Side-chain substitutions in a nanobody against a Thioalkalivibrio host attachment protein

The surface that this nanobody covers on its target, a host attachment protein from Thioalkalivibrio, consists of one face of a helix, the strands beside it and nearby loops. It mixes nonpolar side chains with charged ones. All structures and binding effects described here are computed, and none has been measured.

Target sequence: MTTWVIVADASRARIFSAEKSFSALEQIEEIHHPEGRLHEQDFNSDRPGRSFDSSGDGRHAMGKEVPPKKHEAVRFAKSLCDRLNNARATGVFEKLYIVASPSFLGTLRQCMNEVTQKSIAGELDKNLTTHDSQTIRSHLPNFL

Starting nanobody: EVQLVESGGGLVQAGGSLRLSCVASGITISKNLMAWYRQPPGNERDWVATINGDRINYADSVKGRFTVSRDNAKNTLYLQMNSLEPEDTATYYCWDFKNNIWGQGTLVTVSS

Backbone model:
Amino acid sequence: MTTWVIVADASRARIFSAEKSFSALEQIEEIHHPEGRLHEQDFNSDRPGRSFDSSGDGRHAMGKEVPPKKHEAVRFAKSLCDRLNNARATGVFEKLYIVASPSFLGTLRQCMNEVTQKSIAGELDKNLTTHDSQTIRSHLPNFL
Amino acid sequence: EVQLVESGGGLVQAGGSLRLSCVASGITISKNLMAWYRQPPGNERDWVATINGDRINYADSVKGRFTVSRDNAKNTLYLQMNSLEPEDTATYYCWDFKNNIWGQGTLVTVSS
């Protein structure tokens, strides 16, 4: 039984596999969404007062306006979700652990089909995207 | 640009064989998770076979008749289809997990 562990934020997802319940994590893929990182940097770069970039929706909006960073994170989560639905159909994993923020997890779950959702064995609300596989493994149950 | 292009489809008699090719450009597929899917006329797309590194898995309906292979030098994924049946009639697509891209498909028609 193969378990996948997805560690993601708005700009990238790292995918790890464990073939056996007590196995170490092996990183099998890394997917980038640089638009999430670029928009965040431009938008939130703030020293004195106003943003220097006049293109910015960075001043936050009142009402219904959705910040550019949130749009890119949702787009990335949906793209990752589509990959996961297709991969689950192939049986390359049977159990799935997801390490990401609640909002990113929520978007993933909304896009997932029933079979993929039922494969989720655990969720962890942490940003571990910059951590090594051994550290990520230590945050997960001993029995995967 | 990143592209997958399938070829090798055609009309074949039941019991016959065909080999499909999926040529990748703009990416290297040597260890990628890739899959073959098929869409029968008027039906949903169904999984056929997957290659993930050296591991290969098949849908029950094609096990023993279909074989996946990958030629890294040609950056090409193959689907060898033997003992074809009319139920195998479909458009066949290859898919790459990393880039989440599909080819345009190649039509296979198996006549009785």

Numbering runs sequentially along each chain and follows no antibody scheme. The binder's CDR3 loop lies against the target's helix and strands, CDR1 and CDR2 reach the adjoining surface, and framework residues Y37 and W47 meet the end of the helix. Each trial makes substitutions in the current lead, the best design so far, which at first is the starting nanobody.

1. K98F and N100S alter CDR3. K98 forms a salt bridge with target E29 and a backbone hydrogen bond to target R83, while N100 hydrogen-bonds to target D82 and packs against R83. Placed in the current lead, the pair shifts predicted binding very unfavorably. No reliable pose emerges. Phenylalanine cannot supply lysine's charge, and serine may be too short to reach D82, so either loss could be responsible.

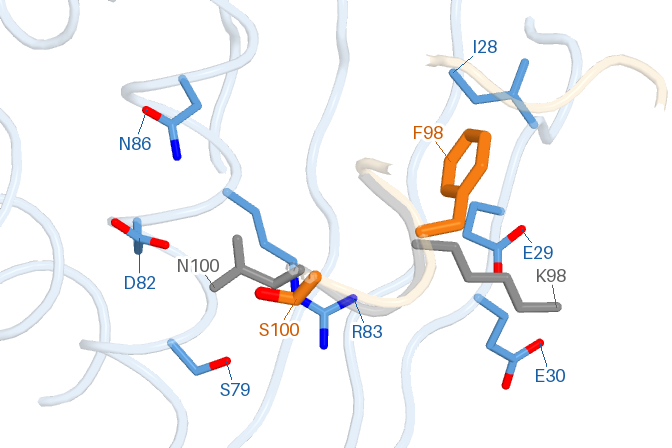
K98F and N100S near target E29, D82 and R83, with old side chains in gray, new ones in orange and target residues in blue. Here and below, any dashes link polar atoms that lie close in one sampled model; the text follows the consensus of the predictions, so the two can differ.

2. F97I is combined with N100H. F97 sits among target W4, I15, E29, R83 and A87, with its backbone hydrogen-bonded to R83, and N100 contacts target D82 and R83. The binder bearing both is predicted to engage the target far less tightly than the current lead does. Its position is unresolved. Branched isoleucine probably fills the site poorly compared with a flat ring, although histidine may also disturb the bond to D82.

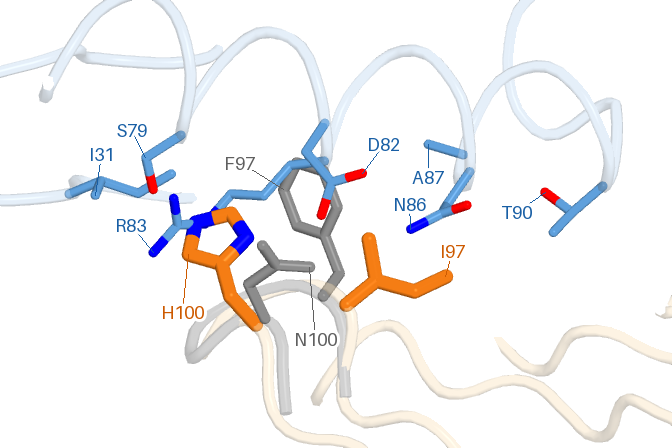
F97I and N100H, overlaid on the lead's pose, near target D82, R83 and A87.

3. N52L changes a CDR2 residue with no steady target contact, and N100V replaces the partner of target D82. The prediction for the pair: a much worse binder. The model finds no dependable arrangement. Valine's side chain cannot hydrogen-bond to D82, a plausible cause, but this trial does not separate the two substitutions.

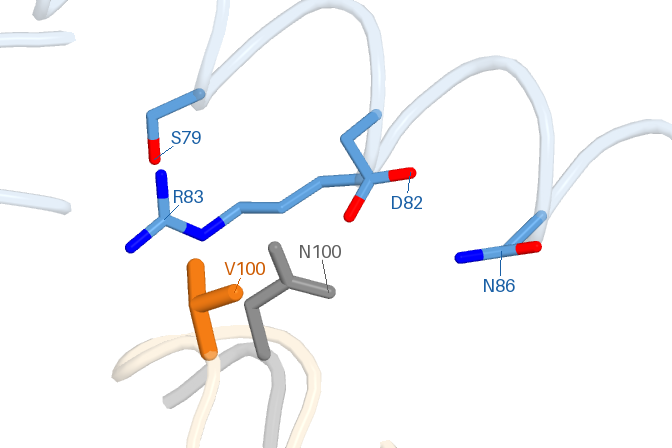
N100V beside target S79, D82, R83 and N86.

4. R55H replaces the CDR2 arginine that pairs with target E19, and F97M replaces the ring lying against target W4 and I15. Together they make predicted binding much weaker. No convincing complex forms. Histidine is shorter than arginine and mostly neutral, while methionine is nonpolar but flexible, so both the salt bridge and the packing may suffer.

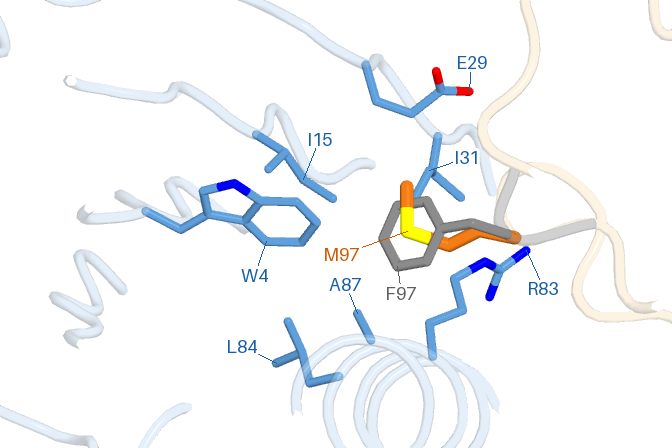
F97M among target W4, I15, I31 and R83.

5. L33E is tried with N99I. In CDR1, L33 rests against target W4 and V92; in CDR3, N99 only grazes target R83. Introduced into the current lead, they shift modelled binding sharply for the worse. The binder takes a different pose, where E33 forms a salt bridge with target R12 but lies near the like charge of target E30, and I99 makes no lasting contact. A carboxylate is probably unwelcome on the nonpolar patch that leucine covered.

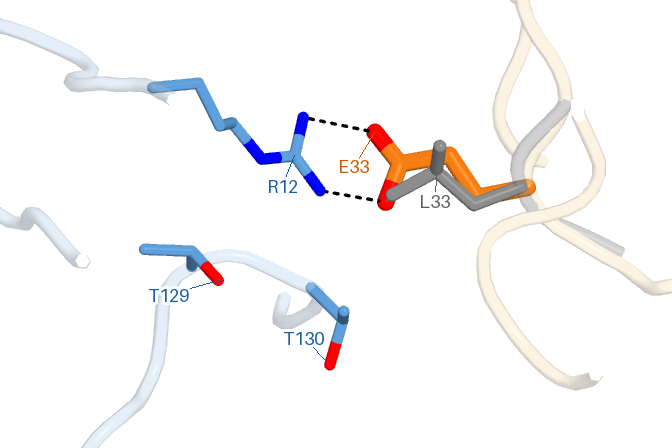
L33E near target R12, T129 and T130, with the earlier binder overlaid on the variant's pose.

6. L33Y and F97Y replace two binder residues that both touch target W4. This variant is expected to hold the target much less tightly than the current lead does. Its placement is uncertain. Tyrosine is considerably larger than leucine at position 33, and at 97 it adds a hydroxyl that may find neither room nor a partner.

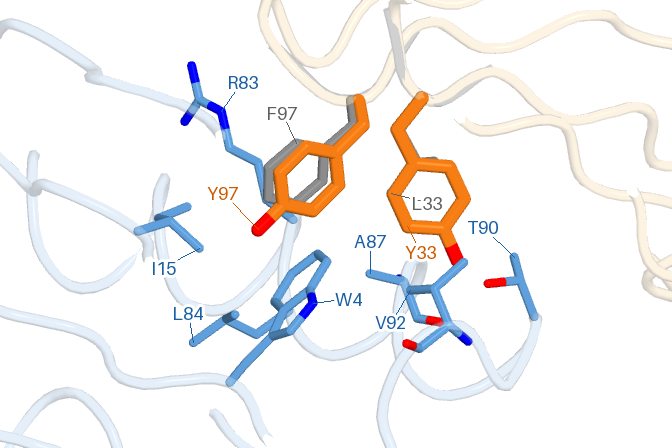
F97Y and L33Y, overlaid on the lead's pose, near target W4, I15 and V92.

7. L33R and F97P change the same positions, which together cover target W4, I15 and V92. The computed result: a far worse binder. No pose can be trusted. Arginine brings charge to a nonpolar patch, and proline removes the aromatic ring while constraining the backbone, which could jeopardize the hydrogen bond to target R83.

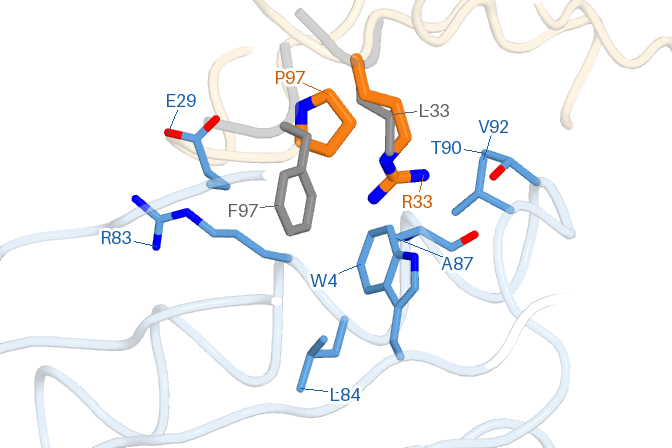
F97P and L33R, overlaid on the lead's pose, near target W4, R83 and V92.

8. L33I swaps the leucine on target W4 and V92 for its isomer, while F97Y again alters the ring beside target I15. The combination makes predicted binding far weaker. The model settles on no clear pose. Even these conservative changes are poorly tolerated together, which suggests a close fit, though the tyrosine shared with trial 6 could explain both results.

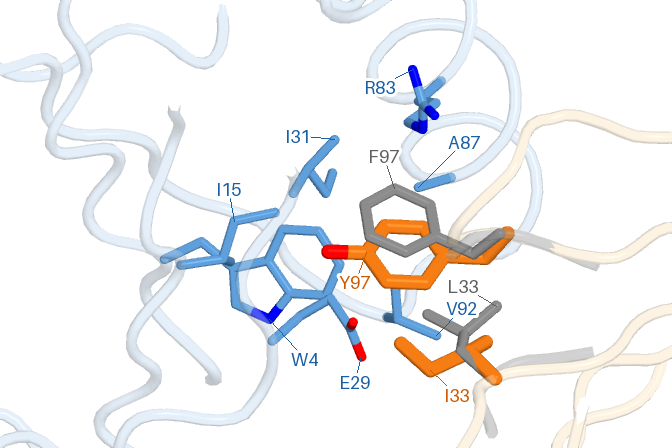
F97Y and L33I, overlaid on the lead's pose, near target W4, I15 and V92.

9. L33V shortens the side chain on target W4 and V92, and N99E changes the residue that brushes target R83. In the current lead, they move predicted binding strongly in the unfavorable direction. No well-defined complex results. Valine may fall short of the patch, or the new negative charge may be repelled by acidic target residues such as E29 and D82.

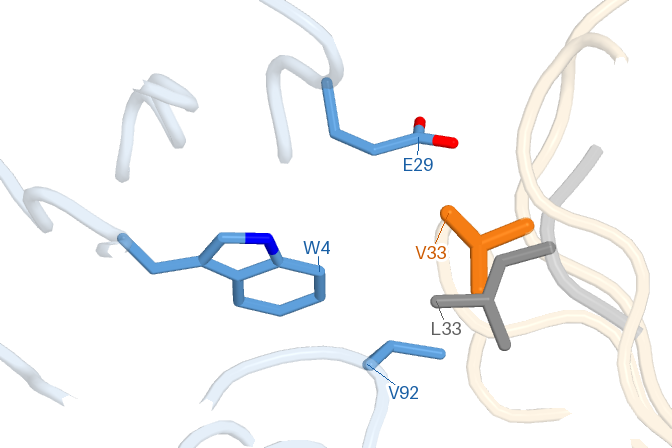
L33V near target W4, E29 and V92.

10. T50I alters a CDR2 residue that packs against target T90, and F97L alters the ring between the target's helix and strands. The binder carrying both is modelled to engage far less tightly than the current lead does. Its orientation remains undetermined. Leucine keeps the nonpolar character of phenylalanine without its flat face, and the larger isoleucine may crowd T90.

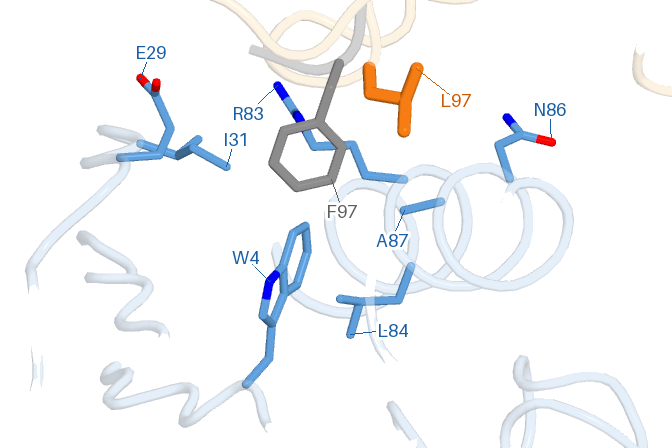
F97L, overlaid on the lead's pose, among target W4, I31, R83 and A87.

11. N52D changes a residue without a steady target partner, and W95N replaces the CDR3 tryptophan lying on target N86 and A87. The forecast: a much worse binder. There is no credible pose. Asparagine probably cannot cover the helix as the broad indole ring does, and the added negative charge may also be a liability.

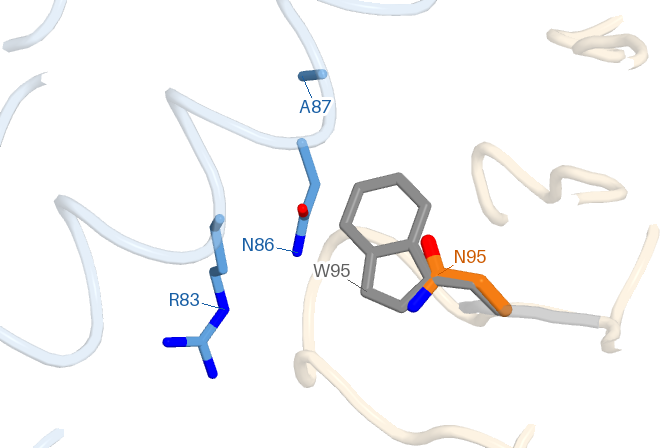
W95N, overlaid on the lead's pose, beside target R83, N86 and A87.

12. N52L and N57Y replace two CDR2 asparagines, neither in steady contact with the target. The pair makes predicted binding stronger, and this design becomes the current lead. L52 now packs against target I28, and Y57 against target V92. The larger side chains probably extend the nonpolar contact area, although their shares of the gain are unknown. The result also points to N100V as the likelier problem in trial 3.

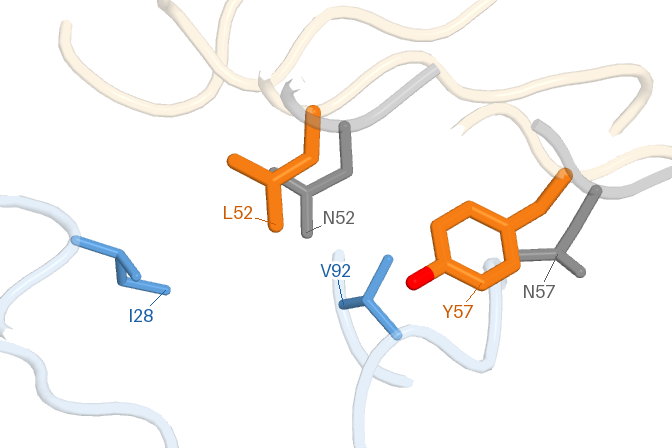
N57Y and N52L beside target V92 and I28.

13. T50S is paired with F97I. In the current lead, T50 touches target T90 and V92, and the neighbors of F97 now include target I31. Placed in this design, the substitutions shift predicted binding heavily for the worse. The binder has no reliable placement. Each trims a packed side chain, and the added CDR2 contacts apparently cannot compensate.

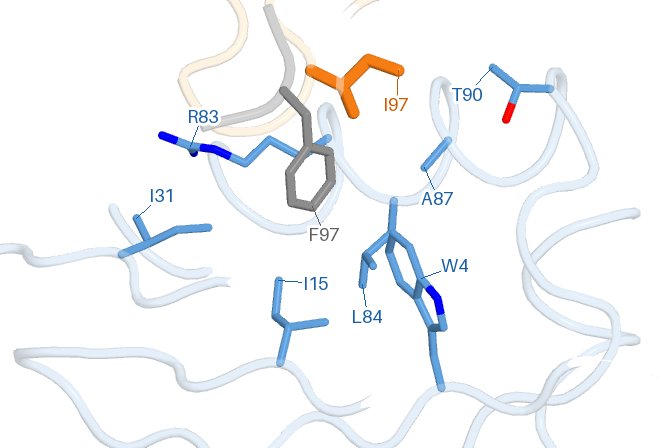
F97I, overlaid on the lead's pose, among target W4, I15, I31 and R83.

14. T28S in CDR1 and G53R in CDR2 change binder residues that have no regular target contact. The binder bearing them is predicted to engage the target more tightly than the current lead does, and it takes over as lead. S28 remains out of contact. R53 forms a salt bridge with target E26, hydrogen-bonds to the backbone of target Q27 and I28, and packs against I28. Arginine's reach and charged tip suit this strand and probably explain the gain, though it is not tested alone.

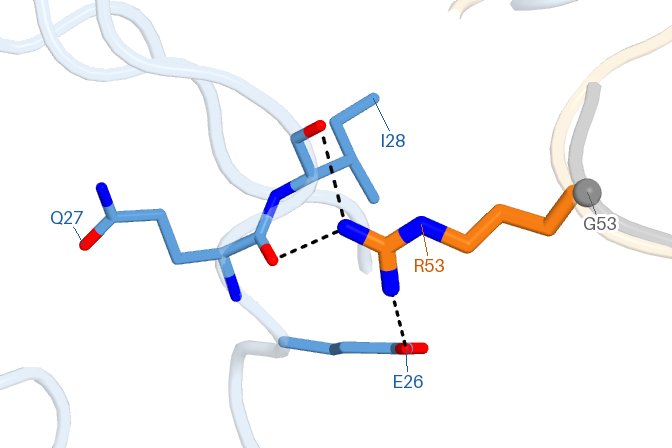
G53R beside target E26, Q27 and I28.

15. N32F changes a CDR1 residue that just reaches target E29, and R55Y replaces the salt-bridge partner of target E19. The expected result: a far worse binder. F32 packs against E29, and Y55 hydrogen-bonds to E19. A neutral hydrogen bond may be a poor exchange for a charge pair, and the phenyl ring may shield E29 from water without offsetting its charge.

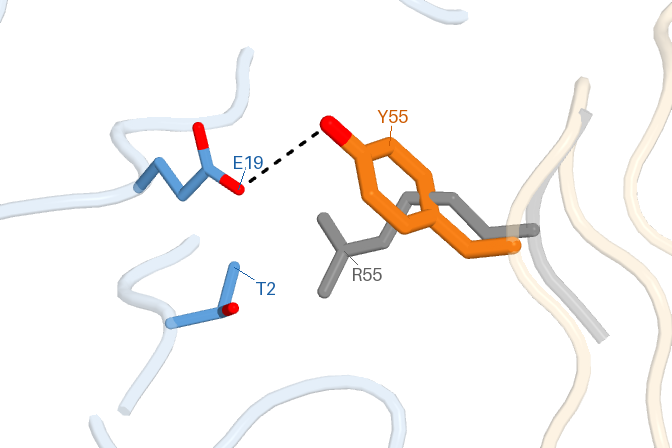
R55Y near target T2 and E19.

16. I56L alters a CDR2 residue with no steady target contact, and N99Y alters the one that skims target R83. These substitutions make computed binding stronger, and both pass into the current lead. L56 still has no partner, and Y99 touches R83 only lightly. The contacts do not explain the gain; an effect on the binder's loop shapes is one possibility.

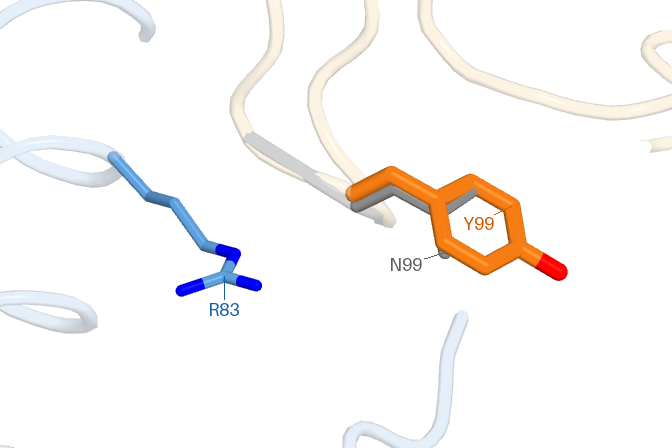
N99Y beside target R83.

17. R53M replaces the arginine bound to target E26, Q27 and I28, and W95Q replaces the ring now lying on target R83, N86 and A87. Added to the current lead, they shift predicted binding very unfavorably. The model yields no dependable pose. Methionine cannot reproduce arginine's polar bonds, but earlier leads dock with glycine there, so the loss of tryptophan may matter more.

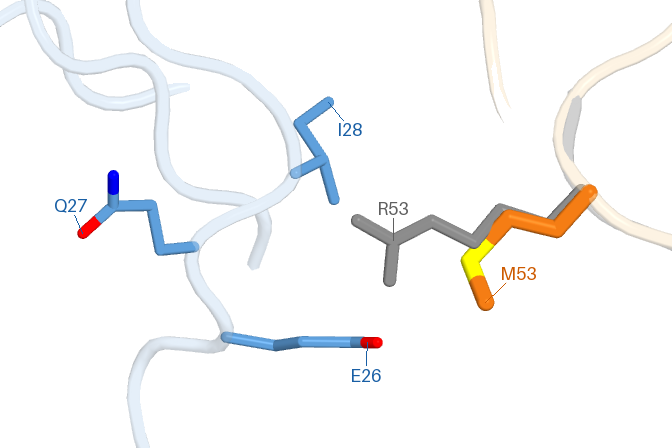
R53M, overlaid on the lead's pose, near target E26, Q27 and I28.

18. Y57D replaces the ring on target V92, and F97W enlarges the one among target W4, I15, I31 and A87. With both, the binder is predicted to engage much less tightly than the current lead does. No clear pose is found. Aspartate puts a charge beside a nonpolar residue, and tryptophan may overfill the site that phenylalanine occupies.

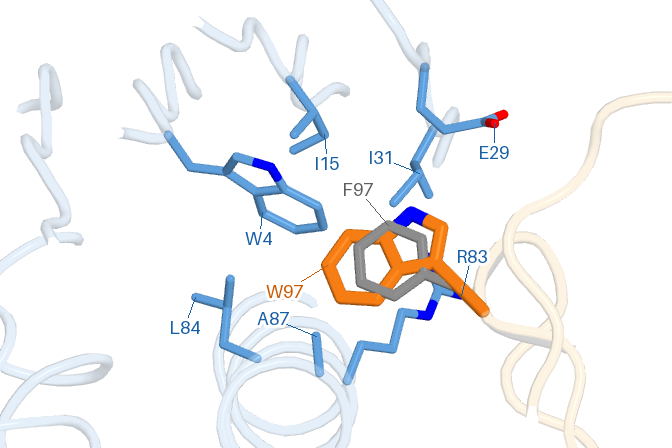
F97W among target W4, I15, I31 and A87.

The best design overall is the one from trial 16, which carries T28S, N52L, G53R, I56L, N57Y and N99Y. Its predicted binding is far better than that of the starting nanobody, and its interface is modelled with confidence.

Final nanobody: EVQLVESGGGLVQAGGSLRLSCVASGISISKNLMAWYRQPPGNERDWVATILRDRLYYADSVKGRFTVSRDNAKNTLYLQMNSLEPEDTATYYCWDFKYNIWGQGTLVTVSS

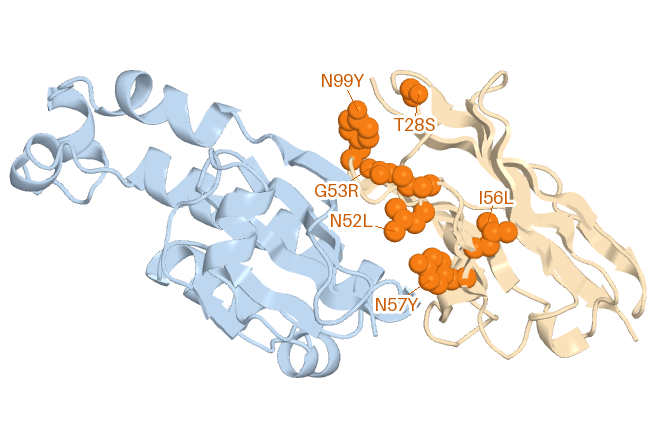
The final complex, with the target in pale blue, the binder in pale orange and side chains that differ from the start as orange spheres.

The predictions favor keeping the nonpolar center of the interface intact: binder F97 between the target's helix and strands, W95 along the helix, and L33 on target W4 and V92. Every variant altered at these positions fares much worse, although each also carries a second substitution. Binder T50 and W47 cover target T90, and Y37 hydrogen-bonds to the backbone of target N86; the two framework residues are never varied.

Around that center, the models favor polar partners for the target's acidic residues: binder K98 for E29, R55 for E19, R53 for E26 and the neighboring backbone, and N100 for D82. The predicted gains all come from positions that began with little or no contact, most visibly in CDR2, where R53 reaches the strand and the aromatic Y57 covers target V92. Binder L52 is retained, but its contact with target I28 is no longer steady in the final model. The predictions argue against resizing the central side chains, placing charge on the nonpolar patch, or trading established salt bridges for neutral contacts.